# Fitting a nanobody to an Actinomadura mCpol domain-containing protein

A phenylalanine on a helix, with a glutamate beside it and an arginine in a nearby loop, marked the site on the target, an mCpol domain-containing protein from Actinomadura. Every structure and outcome described here was computed, and none was measured in an assay.

Target: MMYAHFDGDDIGPKLELMLLDDDDDSARSYSHSISQALAWVREYMTNKGATVVVAGGDDLVARWPSNFVTIDDIEYMRSGFFETCGRTLSVGVGSRASEAASNLRRAKLQGKNQIVSAVVSFNQG

Starting nanobody: QVQLQESGGGLVQAGGSLRLSCVASGRTSSLNGMVWFRQAPGKERKFVAAINRKEALYAESVKGRFTISRDNAKNTVHLQMNSLKPEDTAVYYCHSTSSDGIDGYWGKGTQVTVSS

In silico complex, binder last:
């Protein structure tokens, strides 16, 4: 069983600046685009046979049997998120939810905009 | 109405370099950014690199070898491909969406062949 934790990068700061500038039309459009990007990622994961464990406002946790979701699939989902909302998506991958969360934290601390996984066969993809 | 056109593909030996270009024409002011995909024979299209006004994103298989860049004055995005490997052999496509996310546009593709 494989797990991934997806989290949008710097979602809050960009939204905050729009509101500080009194640009609530842009804030509304941006917030909608984040929601659309995450919904698309959820749908893609479900279509690959994954189970969505948690769906948040700017993050997602999913699990799947080995080889149902590949590194190419995660890179594709990161590209779709980026194209839809203009923000990057960091991802932690592991054999359980706690490992995926720890790898996501490492991705965030290492500069964001990346996938971190300890599973060699997944990383070779 | 947007049209995308790739160029710069060709045949190159392993270890060589190529520079791809994607030129956008039409109502290009509405585009969010540009994404490169590639498709090898018999395989699904795979993400390669993307760029918008602020950031770039790369597939792990191309990090450090490929560089995406943007020339806004010419509505052009470039993909500099260095240290090419036979595994990079594919048709390369550019893709863009409108800023509202409704319309998506694909180029016709350019062939890259890397000989061993």
């Amino acid at each position: 069983m494989m797990y991934a934790h997806f989290d949008g990068d710097d979602i809050g700061p960009k939204l905050e600046l729009m509101l500080l500038d009194d640009d609530d039309d842009s804030a509304r459009s941006y917030s909608h685009s984040i929601s659309q990007a995450l919904a698309w990622v959820r749908e893609y994961m479900t279509n690959k046979g994954a189970t969505v464990v948690v769906a948040g406002g700017d993050d997602l946790v999913a699990r799947w049997p080995s080889n149902f979701v590949t590194i190419d699939d995660i890179e594709y989902m990161r590209s779709g998120f980026f194209e839809t909302c203009g923000r990057t998506l960091s991802v932690g991958v592991g054999s359980r939810a706690s490992e995926a969360a720890s790898n996501l934290r490492r991705a965030k601390l290492q500069g964001k905009n990346q996938i971190v996984s300890a599973v060699v066969s997944f990383n070779q993809g | 109405q947007v049209q995308l056109q790739e160029s710069g593909g060709g045949l190159v030996q392993a270890g060589g370099s190529l520079r791809l270009s994607c030129v956008a024409s039409g109502r290009t002011s509405s585009l969010n950014g540009m994404v490169w995909f590639r498709q090898a024979p018999g395989k699904e299209r795979k993400f390669v690199a993307a760029i918008n006004r602020k950031e770039a994103l790369y597939a792990e298989s191309v990090k450090g070898r490929f560089t995406i860049s943007r020339d806004n004055a010419k509505n052009t995005v470039h993909l500099q491909m260095n240290s090419l490997k036979p595994e990079d052999t594919a048709v390369y496509y550019c893709h863009s969406t409108s800023s509202d996310g409704i319309d998506g546009y694909w180029g016709k593709g350019t062939q890259v062949t890397v000989s061993s």

Numbering runs sequentially along each chain, without an antibody scheme. In the starting model, the binder's CDR2 loop gathered around target Phe82, CDR1 and CDR3 met Glu83, and the framework lay along the preceding helical turns. Each trial was compared with the parent, the best design up to that point.

## Trial 1: N32I

Binder Asn32, in CDR1, hydrogen-bonded to the backbone of target Glu83. The N32I variant's predicted affinity was far lower than the parent's. No reliable binding pose emerged, perhaps because a branched, nonpolar side chain suited this spot beside polar backbone poorly.

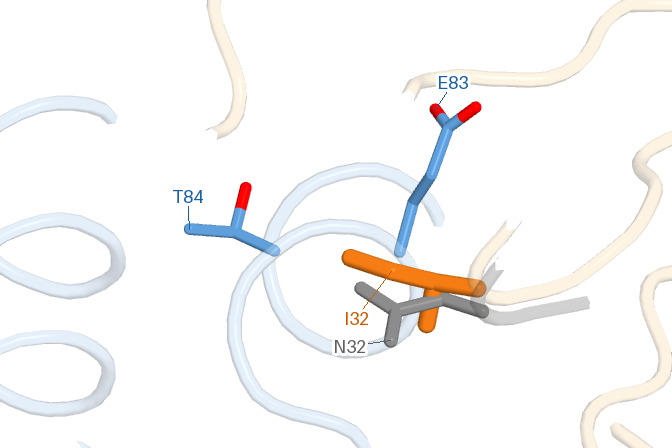
N32I near target Glu83 and Thr84, with the old side chain gray, the new one orange and target residues blue. Each close-up shows one of several predicted models, with close polar atoms joined by dashes; the description keeps to bonds found in a majority of the models.

## Trial 2: E55I/S96W

Binder Glu55, in CDR2, rested against target Phe82 and formed a salt bridge with Arg87, while Ser96, in CDR3, grazed target Glu83. The computed call on E55I/S96W was far worse. The variant could not be placed confidently. Lost charge or tryptophan's bulk could have been responsible.

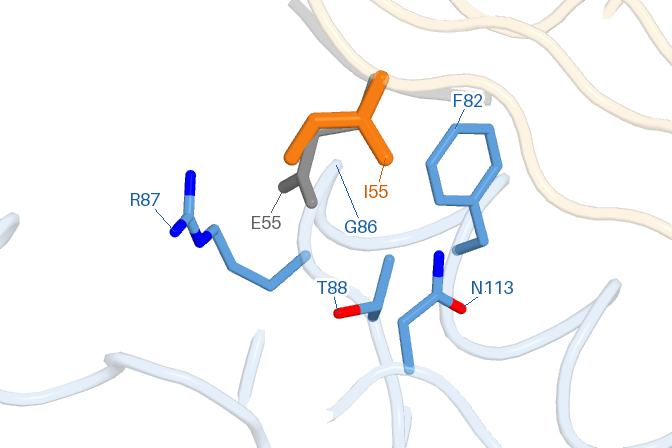
E55I overlaid on the parent's pose, near target Phe82 and Arg87.

## Trial 3: G104S

Binder Gly104, in CDR3, had no lasting contact with the target. With G104S, affinity was predicted to rise, and this variant became the parent. Serine made no steady contact either, so the contacts did not explain the gain.

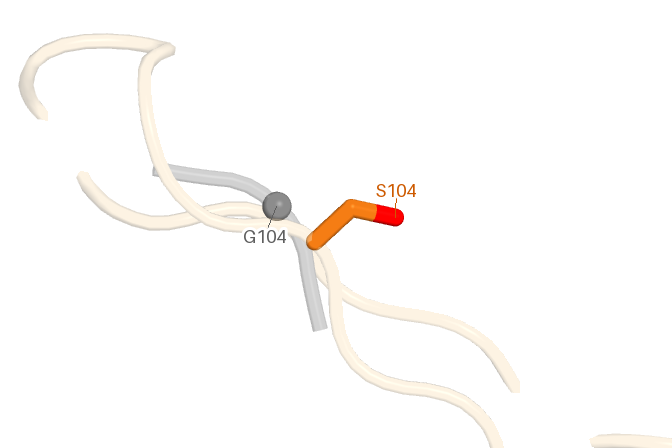
G104S, with no target residue close enough to draw.

## Trial 4: N32I/E55N

In the new parent, binder Asn32 only brushed target Glu83, and binder Glu55 still met Phe82 and Arg87. The modelled interaction suffered badly with N32I/E55N. No dependable pose was found. Since N32I had been damaging alone, this said little about E55N.

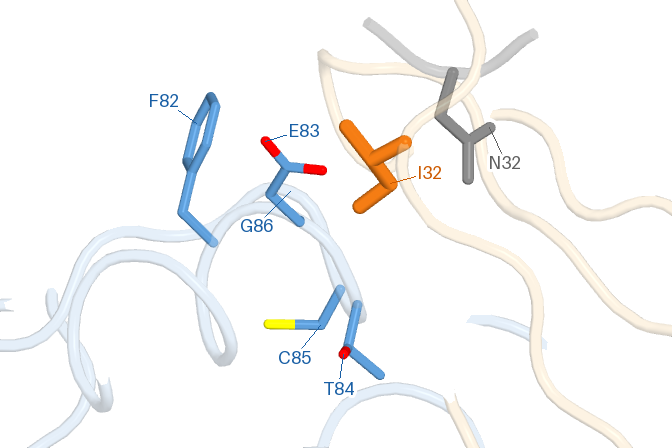
N32I beside the target stretch from Phe82 to Gly86.

## Trial 5: A59Y

Binder Ala59, in CDR2, lightly touched target Glu75. A59Y was predicted to be strongly affinity-lowering. The complex became uncertain, possibly because a tyrosine ring needed more room than the helix left.

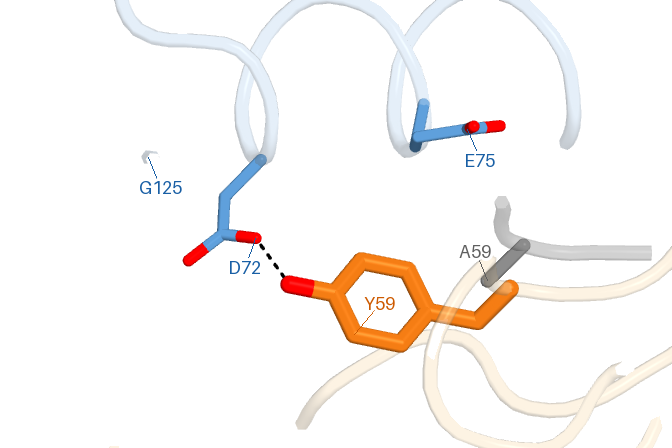
A59Y near target Asp72, Glu75 and Gly125.

## Trial 6: E55V

This swap changed only binder Glu55, the partner of target Phe82 and Arg87. Computed affinity for E55V was far below the parent's, with no convincing pose. Valine could offer nonpolar contact but no charge, suggesting that leaving Arg87 without an acidic partner was costly.

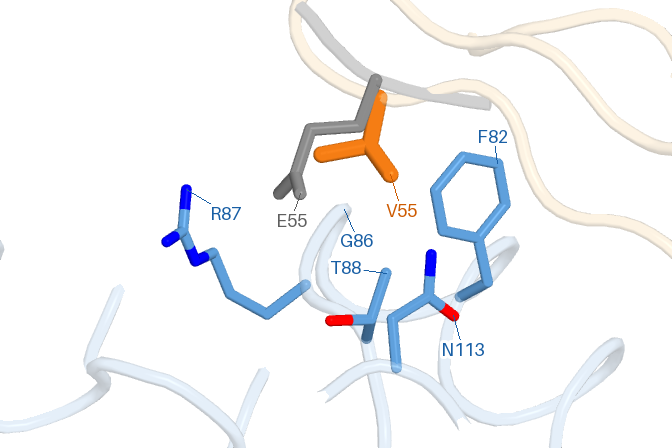
E55V overlaid on the parent's pose, near target Phe82, Arg87 and Thr88.

## Trial 7: E55H/L57P

Binder Glu55 paired with target Arg87, and its CDR2 neighbour Leu57 lay against target Arg78, Ser79 and Phe82. For E55H/L57P, the prediction was far worse. The binder had no trustworthy placement. Histidine removed the negative charge and proline may have distorted the backbone, but their effects could not be separated.

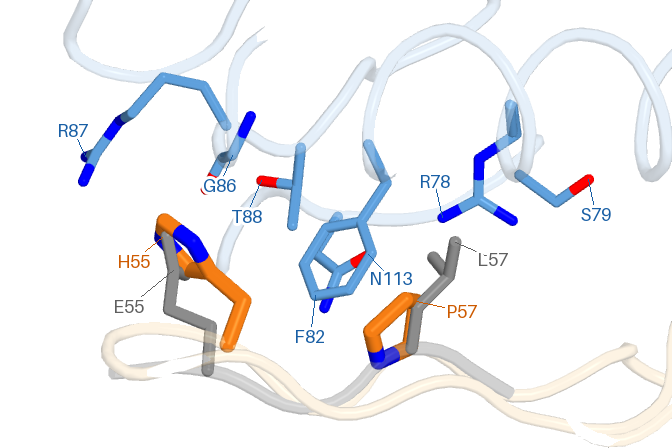
E55H/L57P overlaid on the parent's pose, near target Arg78, Ser79, Phe82 and Arg87.

## Trial 8: L57I

Binder Leu57, against target Arg78, Ser79 and Phe82, was swapped for its isomer. With L57I, affinity was expected to fall. Isoleucine kept Ser79 and Phe82 and reached Thr88, but lost Arg78. Branching nearer the backbone probably fitted the helix less well.

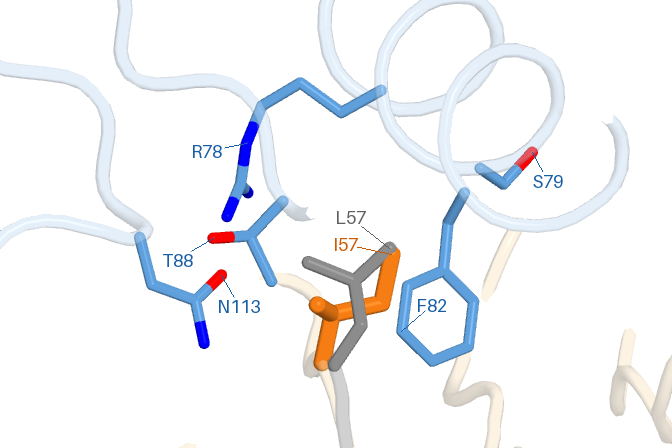
L57I among target Arg78, Ser79, Phe82 and Thr88.

## Trial 9: N52T

Binder Asn52, in CDR2, leaned on target Phe82 and hydrogen-bonded to the backbone of Gly86. The predicted interaction suffered greatly with N52T, and the pose was unresolved. Threonine can also hydrogen-bond, but probably lacked the amide's reach and geometry.

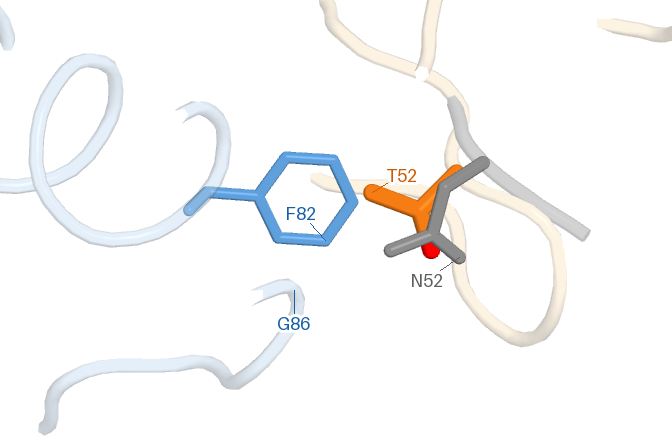
N52T overlaid on the parent's pose, near target Phe82 and Gly86.

## Trial 10: N52H/T97S

Binder Asn52 met target Phe82 and Gly86, while Thr97, in CDR3, skimmed target Glu83. N52H/T97S was computed to be sharply affinity-lowering. No reliable complex emerged. A need for asparagine's exact shape would fit both swaps at position 52, although T97S may have contributed.

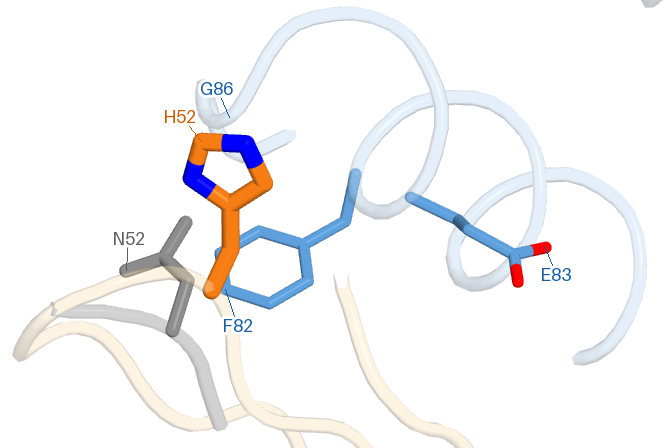
N52H near target Phe82, Glu83 and Gly86.

## Trial 11: A50F/T97V

Binder Ala50, in CDR2, sat against target Phe82, and binder Thr97 just reached Glu83. The A50F/T97V variant's modelled affinity was much lower than the parent's. Its placement was uncertain. Crowding from a ring in a methyl group's space seemed likely, though neither swap was tested alone.

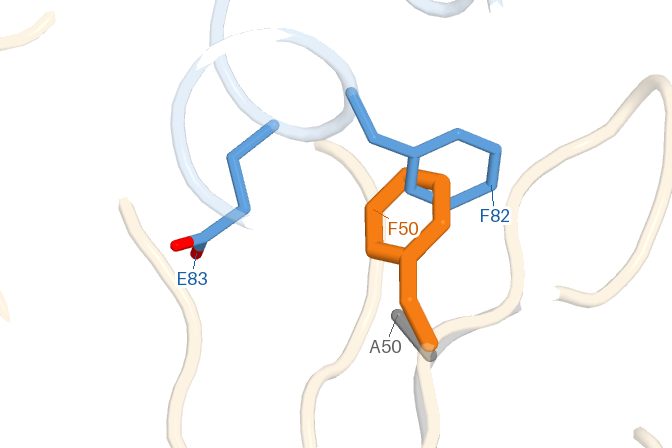
A50F overlaid on the parent's pose, near target Phe82 and Glu83.

## Trial 12: E55W/T97A

Binder Glu55 contacted target Phe82 and Arg87, while binder Thr97 grazed Glu83. The computed verdict on E55W/T97A was far worse, with no credible pose. Removing the acid near Arg87 was again a plausible cause, now confounded by added bulk and the second swap.

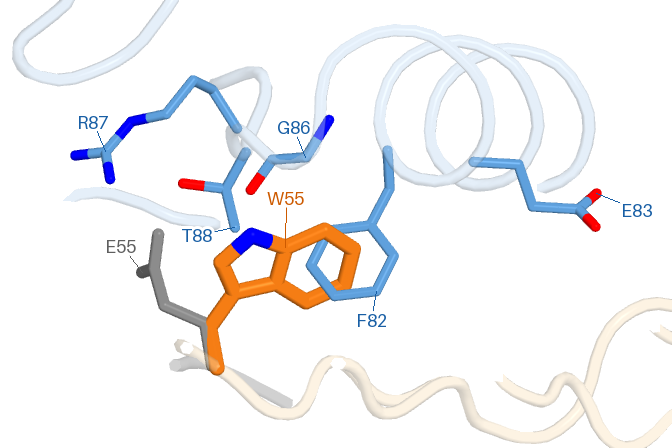
E55W overlaid on the parent's pose, near target Phe82, Glu83 and Arg87.

## Trial 13: K54E/E55N

Binder Lys54, in CDR2, had no steady target contact, while Glu55 held the salt bridge to target Arg87. With K54E/E55N, affinity was predicted to rise, and both swaps entered the parent.

Glu54 formed salt bridges with target Lys14 and Arg87, and Asn55 rested against target Phe82 and Thr88. The negative charge had in effect moved along by one residue. This suggested that the loop needed an acid facing this basic patch, though not necessarily at position 55. Neither swap could be credited alone.

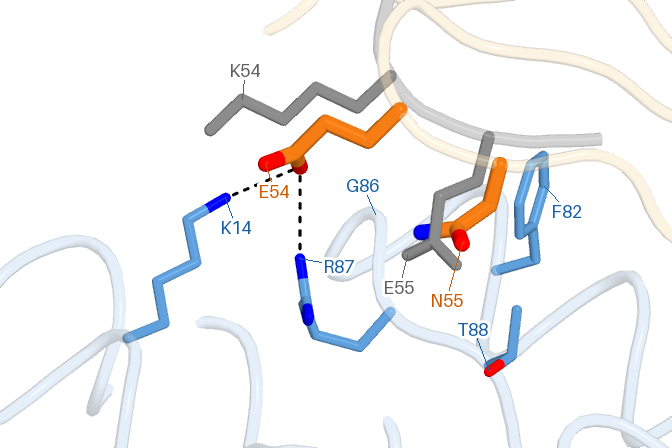
K54E/E55N near target Lys14, Phe82, Arg87 and Thr88.

## Trial 14: R53D

Binder Arg53, also in CDR2, made no persistent target contact. The modelled interaction was essentially unaffected by R53D, and the parent was kept. Aspartate found no partner either, suggesting that extra negative charge helped only when suitably placed.

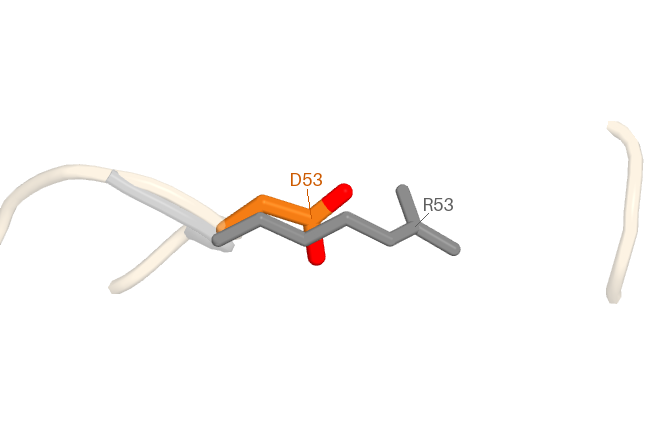
R53D, with no target residue near enough to show.

## Trial 15: G33A/T97L

Binder Gly33, in CDR1, had no stable contact, and Thr97 only brushed target Glu83. G33A/T97L was predicted to be affinity-enhancing and became the parent. Ala33 now touched target Phe82, and Leu97 settled against Glu83. Both plausibly filled spare space, but their shares of the gain were unknown.

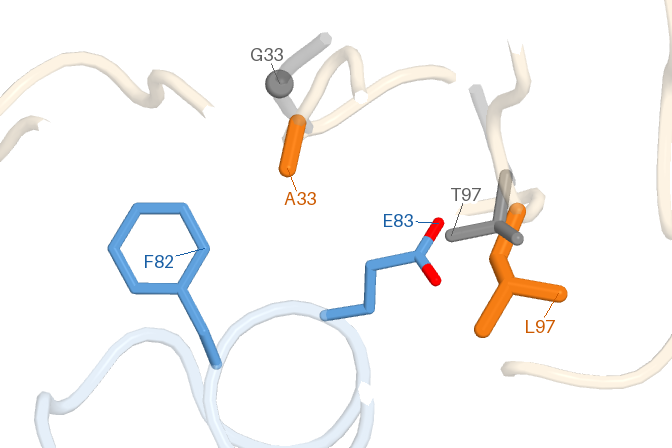
G33A/T97L beside target Phe82 and Glu83.

## Trial 16: A56V/S96I

Binder Ala56, in CDR2, hydrogen-bonded through its backbone to target Asn113, and binder Ser96 skimmed Glu83. Predicted affinity for A56V/S96I was about the same as the parent's, so neither swap was kept. Both contacts persisted, probably because neither depended much on the side chain.

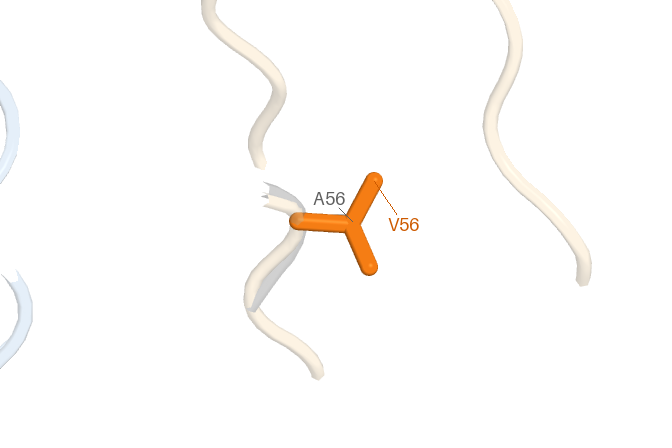
A56V, with no target residue within drawing range.

## What the target wanted

The best design came from trial 15 and carried G33A/K54E/E55N/T97L/G104S. Its predicted binding was far better than the starting nanobody's, and its interface was modelled with confidence.

Final nanobody: QVQLQESGGGLVQAGGSLRLSCVASGRTSSLNAMVWFRQAPGKERKFVAAINRENALYAESVKGRFTISRDNAKNTVHLQMNSLKPEDTAVYYCHSLSSDGIDSYWGKGTQVTVSS

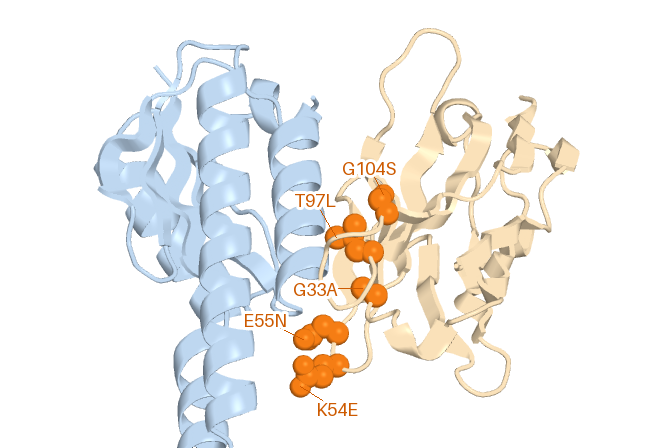
The final complex, with the target pale blue, the binder pale orange and side chains that differ from the start as orange spheres.

The predictions favored a close fit around target Phe82: small Ala33 and Ala50, Asn55, leucine over isoleucine at 57, and Asn52, whose amide also reached the target's Gly86 backbone. They also favored a CDR2 acid facing target Arg87, with Glu54, alongside Asn55, reaching target Lys14 too.

At target Glu83, binder Val35 and Leu97 supplied nonpolar packing and His95 a hydrogen bond. Along the helix, the binder's aromatic Phe37 met Tyr76, Phe47 met Glu75 and Ser79, basic Lys46 paired with Asp72, and the Glu60 backbone bonded to Glu75. Of these binder positions, only 97 was varied. Positions 53, 56 and 96 tolerated some change, and serine was favored at 104 for no visible reason.

The predictions argued against isoleucine at 32, replacing Asn52, tyrosine at 59, and removing the acid near target Arg87 without supplying another. A ring at 50 and proline at 57 also looked unfavorable, though each was tried only with a second swap.